Antibody Fv variants against alkaline shock protein 23

Target, alkaline shock protein 23 from Bacillales: MAEQIQQLEAGNIKISNDVVGKIAGMAALETPGIAAMSGGLSEGWAKRLSGKNVQKGVSVEVGQLEAAIDLRIIVLYETPIHEVSRILQQNVREAVESMTGLRVVEVNVKVEGVAFKDDAV

Starting Fv: VH: EVQLVQSGAEVKKPGSSVKVSCKASGGTFSDSNFSWVRQAPGQGLEWMGGINRIIGLLNYAQKFQGRVTITADESTSTAYMELSSLRSEDTAVYYCARLGFPQGYMFESWGQGTLVTVSS VL: NFMLTQPHSVSESPGKTVTISCTRSSGDIGRSKVYWYQQRPGSAPTTVIYNNDKRPSGVPDRFSGSIDSSSNSASLTISGLKTEDEADYYCQSFDFDNRLTVFGGGTKLTVL

A model of the two together, with the target as the first chain:
């Protein structure tokens, strides 16, 4: 990764969809009850690769000062989906806002599947 | 949980360079998101520069641009700060600090500090 | 670039409440998250508030943070003041426009 990319773009800073998507995906995978991003890697594999493939199942739209985030997730078996989705929304909003300064206007969550704990390793 | 251990105090002459190390241990994945902050005697905290690889940022405070180089060695989990062309006003305690995810720009862990004294 | 301005010192008696202000010179205080650090003499700083109003694990709930858009400032409030709270306190925020970390000048808290 080129460590000087952001300095070259440092005039009026533009946060790319990829940066927001990476932050959102990482925050989602750290949320208890989330097994994986839809189409992404298992929780264990994502930890070893840190930041890789966490963007699968994340769709973002980034404006000058705002962002909108769509998440497609796989939850762990017996997860209370409504409670975990609310916590997920909160975690993703806080991570993106704290790291980018963008206002997150919405975080939409679609549960696309369920994983058993044996599948998560 | 992450512990940062810095290299020992140094006494330097004006015009020379100093390279301070900061070894990270503990915790899970050792990321290379570090900042360097100095504190002159009796003064406040002064940010020198830092790396955040999640957003692809490496930046230095303008005051130190051209004199400071911040690097990291992932194989040894060690960050480095090198300050060249030292002056007496560079006498300070130099801290490394690690940025936490997802708390953006919080300095989650601080090293113990390294006193650098610049005197003739 | 913006500056964060803190009072140089504050003092208050044990058991009372003290508030330390952190005023942003330009741009909206709400644009960036605010962080607060405690530093005792001879020690590295430690975090007492992150993301405006959240406490790290181990920080007593008598420490609280807030944002006031009308005065363009952040505040650290310490209730039930104890002698062990005597320290220097720094606010910090990030300047997203210039990609710079900004510290306040620091506030010496004396517990009388």
């Amino acid at each position: 990764m080129a460590e000087q990319i952001q300095q070259l773009e440092a005039g009026n800073i533009k946060i790319s969809n990829d940066v927001v998507g990476k932050i959102a995906g990482m925050a989602a995978l750290e949320t208890p009850g989330i097994a994986a991003m839809s189409g992404g890697l298992s929780e264990g594999w994502a930890k070893r690769l840190s930041g890789k493939n966490v963007q699968k199942g994340v769709s973002v739209e980034v404006g000058q000062l705002e962002a909108a985030i769509d998440l497609r997730i796989i939850v762990l078996y017996e997860t209370p989906i409504h409670e975990v989705s609310r916590i997920l929304q909160q975690n993703v909003r806080e991570a993106v806002e704290s790291m980018t300064g963008l206002r997150v206007v919405e975080v939409n969550v679609k549960v696309e599947g369920v994983a058993f704990k044996d599948d998560a390793v | 949980e992450v512990q940062l251990v810095q290299s020992g105090a140094e006494v330097k002459k004006p015009g020379s360079s100093v390279k301070v190390s900061c070894k990270a241990s503990g915790g899970t994945f050792s990321d290379s998101n570090f900042s360097w902050v100095r504190q002159a005697p009796g003064q406040g905290l002064e940010w020198m520069g830092g790396i955040n690889r999640i957003i692809g940022l490496l930046n230095y405070a303008q005051k130190f641009q051209g004199r400071v180089t911040i690097t990291a060695d992932e194989s040894t989990s060690t960050a480095y700060m090198e300050l060249s062309s030292l002056r007496s006003e560079d006498t300070a305690v130099y801290y490394c600090a690690r940025l936490g995810f997802p708390q953006g720009y919080m300095f989650e862990s601080w090293g113990q500090g390294t006193l650098v004294t610049v005197s003739s | 670039n913006f500056m964060l301005t803190q009072p140089h010192s504050v003092s208050e008696s044990p058991g009372k409440t003290v508030t330390i202000s952190c005023t942003r010179s330009s741009g909206d205080i709400g644009r960036s998250k605010v962080y607060w650090y405690q530093q005792r003499p001879g020690s590295a700083p430690t975090t007492v508030i992150y993301n405006n109003d959240k406490r790290p694990s181990g920080v007593p709930d008598r420490f609280s943070g807030s944002i006031d858009s009308s005065s363009n400032s952040a505040s650290l409030t310490i209730s039930g003041l104890k002698t062990e709270d005597e320290a220097d306190y720094y606010c910090q925020s990030f300047d997203f426009d210039n990609r710079l970390t900004v510290f306040g000048g620091g506030t010496k808290l004396t517990v009388l």

The starting site centered on a helical target surface that included Ile23, Met26, Ala27, Ala95, Ser98 and Met99. The antibody's heavy chain (HC) covered it with CDR-H2 and CDR-H3, while the light chain (LC) reached target Ile13, Glu94 and Ser98 through Gly101. Residues were numbered sequentially along each chain. Nothing here was measured: the structures and all effects on binding were predictions, best read as plausible estimates.

Candidate 1. HC L57H replaced a CDR-H2 leucine that only grazed target Gln6. The calculation strongly disfavored it, and the starting design remained the current lead. No reliable pose emerged. So slight a contact did not explain the loss, although the leucine may have supported its own loop.

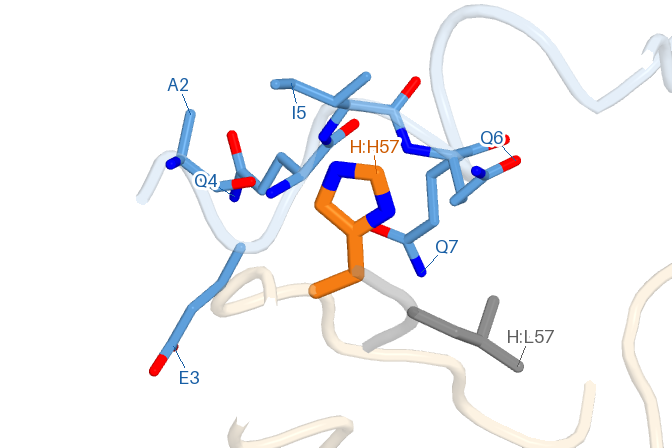
HC L57H overlaid on the earlier pose near target Ala2 to Gln7, with the old side chain gray, the new one orange and target residues blue. Throughout, dashed lines are the polar contacts of just the one model drawn; the text counts only contacts that most of the models share.

Candidate 2. LC K33H changed a CDR-L1 lysine that rested against target Ser98. It was heavily disfavored and was dropped. The complex could not be modelled with confidence. Histidine, shorter and mostly neutral, perhaps lacked the reach or charge suited to a helix bearing target Glu94 and Glu97.

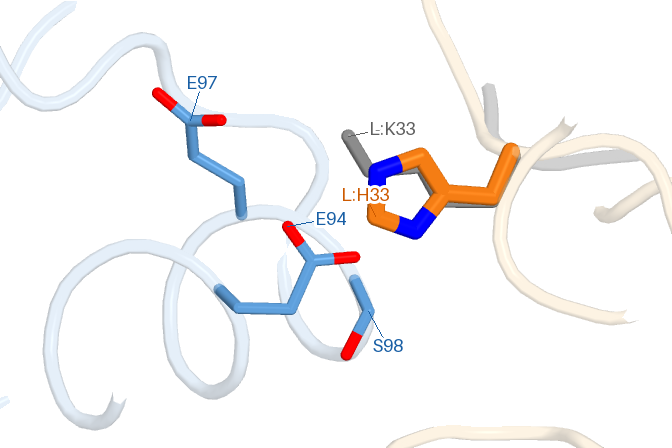
LC K33H overlaid on the earlier pose, with target Glu94, Glu97 and Ser98.

Candidate 3. HC N52S and HC Y105N were made together. In CDR-H2, Asn52 had brushed target Met99; in CDR-H3, Tyr105 had packed against that methionine and hydrogen-bonded to its backbone. The pair was favored by the calculation and became the current lead. HC Ser52 had no consistent contact, while HC Asn105 bonded to the backbone of target Ser98. The pose shifted: HC Ile51 met target Ile5, HC Gly56 and Leu58 formed backbone-to-backbone hydrogen bonds with target Gln6, and LC Phe96 lost its packing against target Met99. Smaller side chains may have let CDR-H2 settle alongside the target's N-terminal segment, but neither replacement could be credited alone.

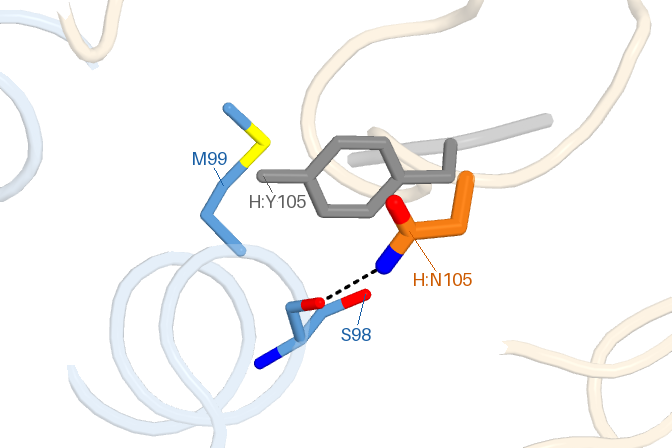
HC Y105N with target Ser98 and Met99.

Candidate 4. HC G104I placed a branched side chain in CDR-H3, where glycine had lightly touched target Ser98 and Met99. The calculation disfavored this by a wide margin, and the current lead stood. There was no dependable pose to inspect, but isoleucine was probably too bulky so near the helix.

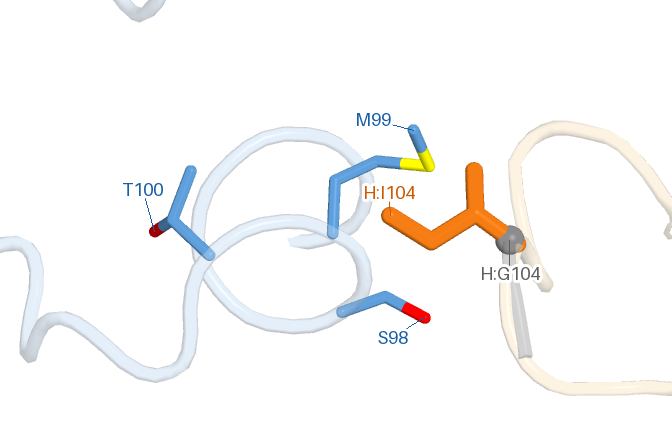
HC G104I superimposed on the earlier pose beside target Ser98, Met99 and Thr100.

Candidate 5. HC N105D altered the asparagine bonded to the backbone of target Ser98. It was strongly disfavored, so asparagine stayed. No trustworthy complex was predicted. An amide can donate a hydrogen bond to a backbone carbonyl, whereas the similarly shaped aspartate cannot; losing that donor while burying a charge was the likely cost.

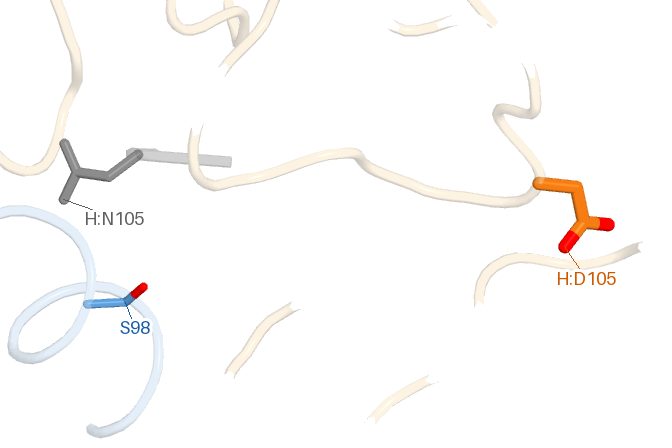
HC N105D overlaid on the earlier pose beside target Ser98.

Candidate 6. HC I54F enlarged a CDR-H2 residue nestled against target Ile23, Met26 and Met99. Sharply disfavored by the calculation, it was set aside. The antibody's placement became uncertain. Although both side chains are hydrophobic, the rigid ring presumably did not fit the space that held isoleucine.

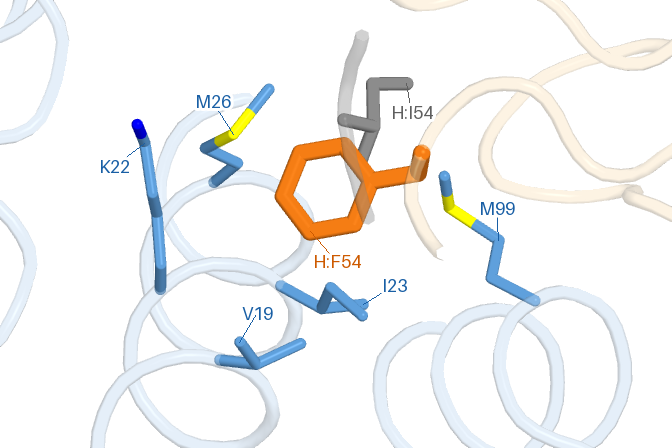
HC I54F with target Val19, Lys22, Ile23, Met26 and Met99.

Candidate 7. HC G56E added an acidic side chain to a CDR-H2 position whose backbone paired with that of target Gln6. The calculation was essentially indifferent, and glycine was retained. HC Glu56 preserved the hydrogen bond and also leaned on target Ile5. The backbone seemed to be what mattered here, since the extra contact brought no evident gain.

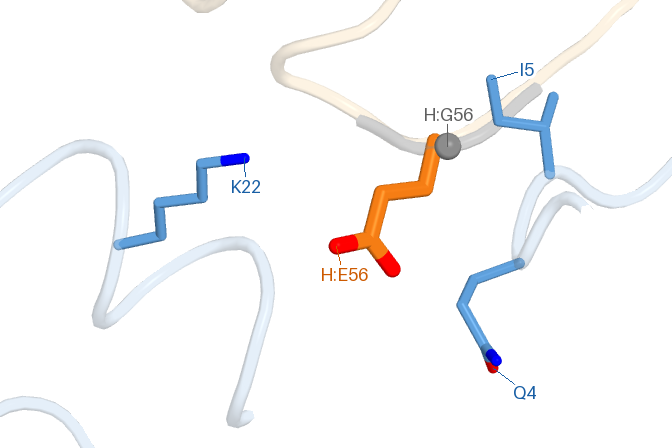
HC G56E with target Gln4, Ile5 and Lys22.

Candidate 8. LC F96Y added a hydroxyl to the CDR-L3 ring lying against target Ser98, Thr100 and Gly101. The calculation favored this replacement, and it was carried forward. LC Tyr96 kept that packing and gained a hydrogen bond to the backbone of target Ser98. Carbonyls near a helix end often lack partners within the helix, which probably made a donor useful here.

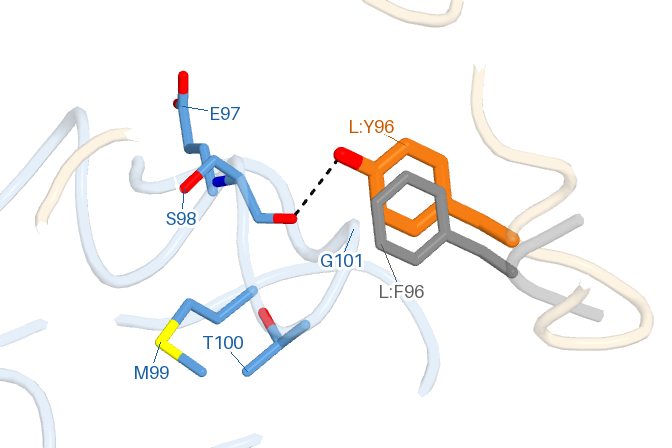
LC F96Y with target Glu97 through Gly101.

Candidate 9. HC D31L exchanged a CDR-H1 aspartate that contacted target Met26. It was neither favored nor disfavored, leaving the current lead unchanged. Leucine met the same methionine. The position may have been too exposed for added hydrophobicity to pay off.

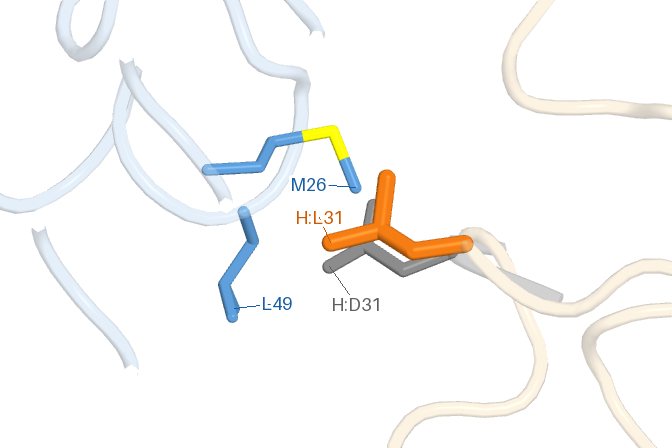
HC D31L with target Met26 and Leu49.

Candidate 10. HC G104A added a methyl group to the CDR-H3 glycine, whose backbone in the current lead hydrogen-bonded to target Ser98. This candidate was favored by the calculation and took over as the current lead. Alanine kept the bond and packed against target Ser98 and Met99, though HC Gln103 lost a hydrogen bond to target Glu94. Taken with candidate 4, the result suggested a small gap that admitted a methyl group but not isoleucine.

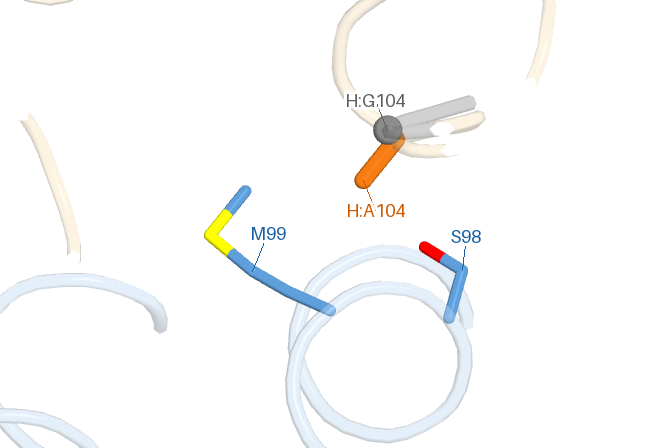
HC G104A with target Ser98 and Met99.

Candidate 11. HC I55R put arginine in place of a CDR-H2 isoleucine that lay against target Met99. The calculation strongly disfavored the change, and it was not kept. No convincing pose was obtained. A long, charged side chain was probably a poor match for this nonpolar contact.

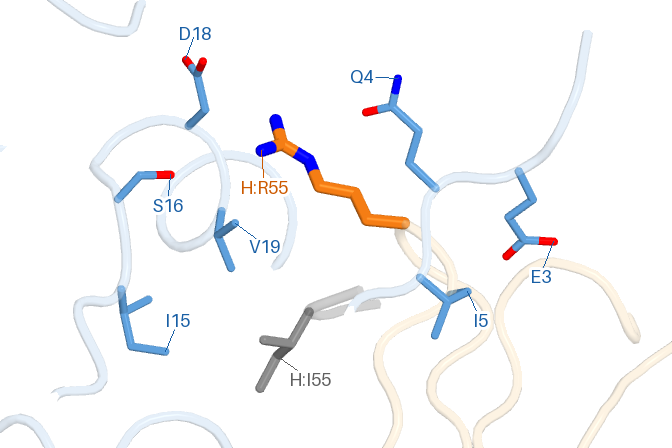
HC I55R overlaid on the earlier pose near target Glu3 to Ile5, Ile15, Ser16, Asp18 and Val19.

Candidate 12. HC F101L was combined with HC A104G in CDR-H3. Phe101 had spanned target Ile23, Met26, Ala27, Glu30, Ala95 and Met99, while HC Ala104 had bonded to target Ser98 and packed against it and Met99. The combination was heavily disfavored, and the current lead held. Its contacts could not be assigned reliably. Removing the methyl presumably cost something, but this sequence differed from candidate 8, a former lead, only by HC F101L. That pointed to the loss of the broad aromatic face as the main cause.

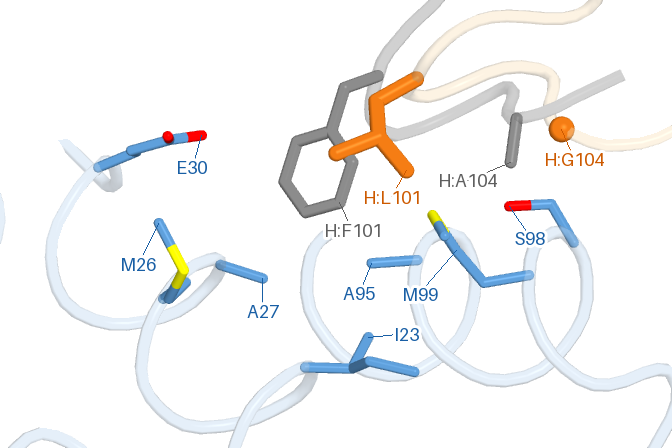
HC F101L and HC A104G with target Ile23, Met26, Ala27, Glu30, Ala95, Ser98 and Met99.

Candidate 13. HC R53H replaced a CDR-H2 arginine that formed a salt bridge with target Glu3. The result was about level with the current lead, which kept arginine. Histidine made only glancing contact with target Glu3, Ile5 and Lys22. The salt bridge apparently contributed little, as is common for ion pairs exposed to water.

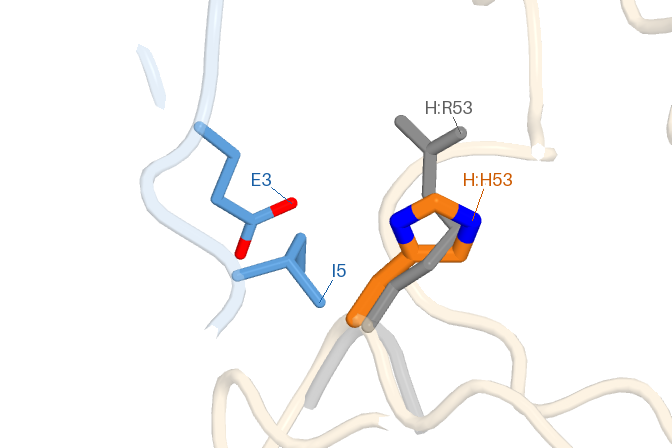
HC R53H with target Glu3 and Ile5.

Candidate 14. HC S52F introduced a large ring where the CDR-H2 serine had just reached target Ile5. The calculation showed no real preference, and serine remained. Phenylalanine found no persistent partner on the target, suggesting that its bulk was accommodated away from the interface.

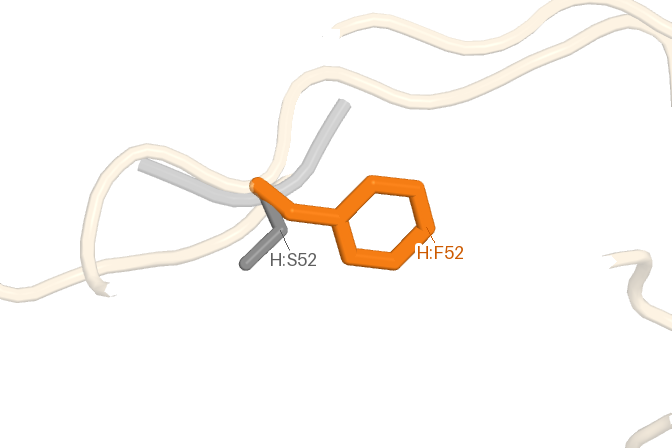
HC S52F, with no target residue close enough to be drawn.

The best design overall was candidate 10, carrying HC N52S, HC G104A, HC Y105N and LC F96Y. The calculation favored it strongly over the start, and its interface was predicted with confidence.

Final Fv: VH: EVQLVQSGAEVKKPGSSVKVSCKASGGTFSDSNFSWVRQAPGQGLEWMGGISRIIGLLNYAQKFQGRVTITADESTSTAYMELSSLRSEDTAVYYCARLGFPQANMFESWGQGTLVTVSS VL: NFMLTQPHSVSESPGKTVTISCTRSSGDIGRSKVYWYQQRPGSAPTTVIYNNDKRPSGVPDRFSGSIDSSSNSASLTISGLKTEDEADYYCQSFDYDNRLTVFGGGTKLTVL

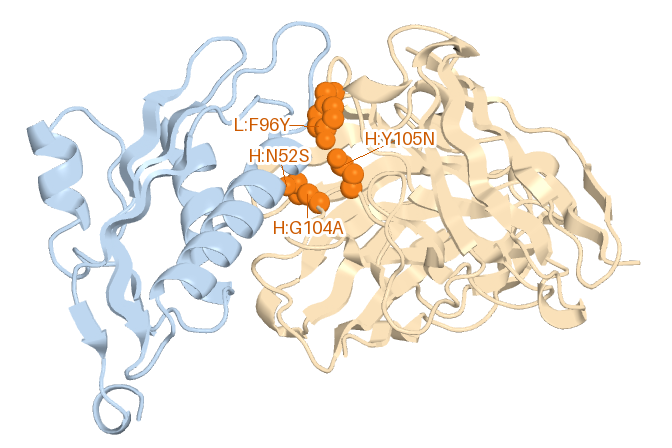
The whole final complex, with the target pale blue, the antibody pale orange and side chains that differ from the start as orange spheres.

The predictions favored a closely fitted hydrophobic center over target Ile23, Met26 and Met99, with an aromatic ring at HC 101, branched aliphatic side chains at HC 54 and 55, and a methyl group at HC 104. Around it they favored neutral hydrogen-bond donors, HC Asn105 and LC Tyr96, directed at the backbone of target Ser98. The preferred pose also paired the backbone of HC Gly56 and Leu58 with the target's Gln6 to Leu8 segment. HC 31, 52, 53 and 56 tolerated the single replacements tried, without predicted gain.

For predicted binding, the changes to avoid were excess bulk at HC 54 or 104, a smaller aliphatic residue at HC 101, a positive charge at HC 55 and a negative one at HC 105. HC Leu57 and LC Lys33, each tested only against histidine in the starting design, were also best retained despite their modest contacts.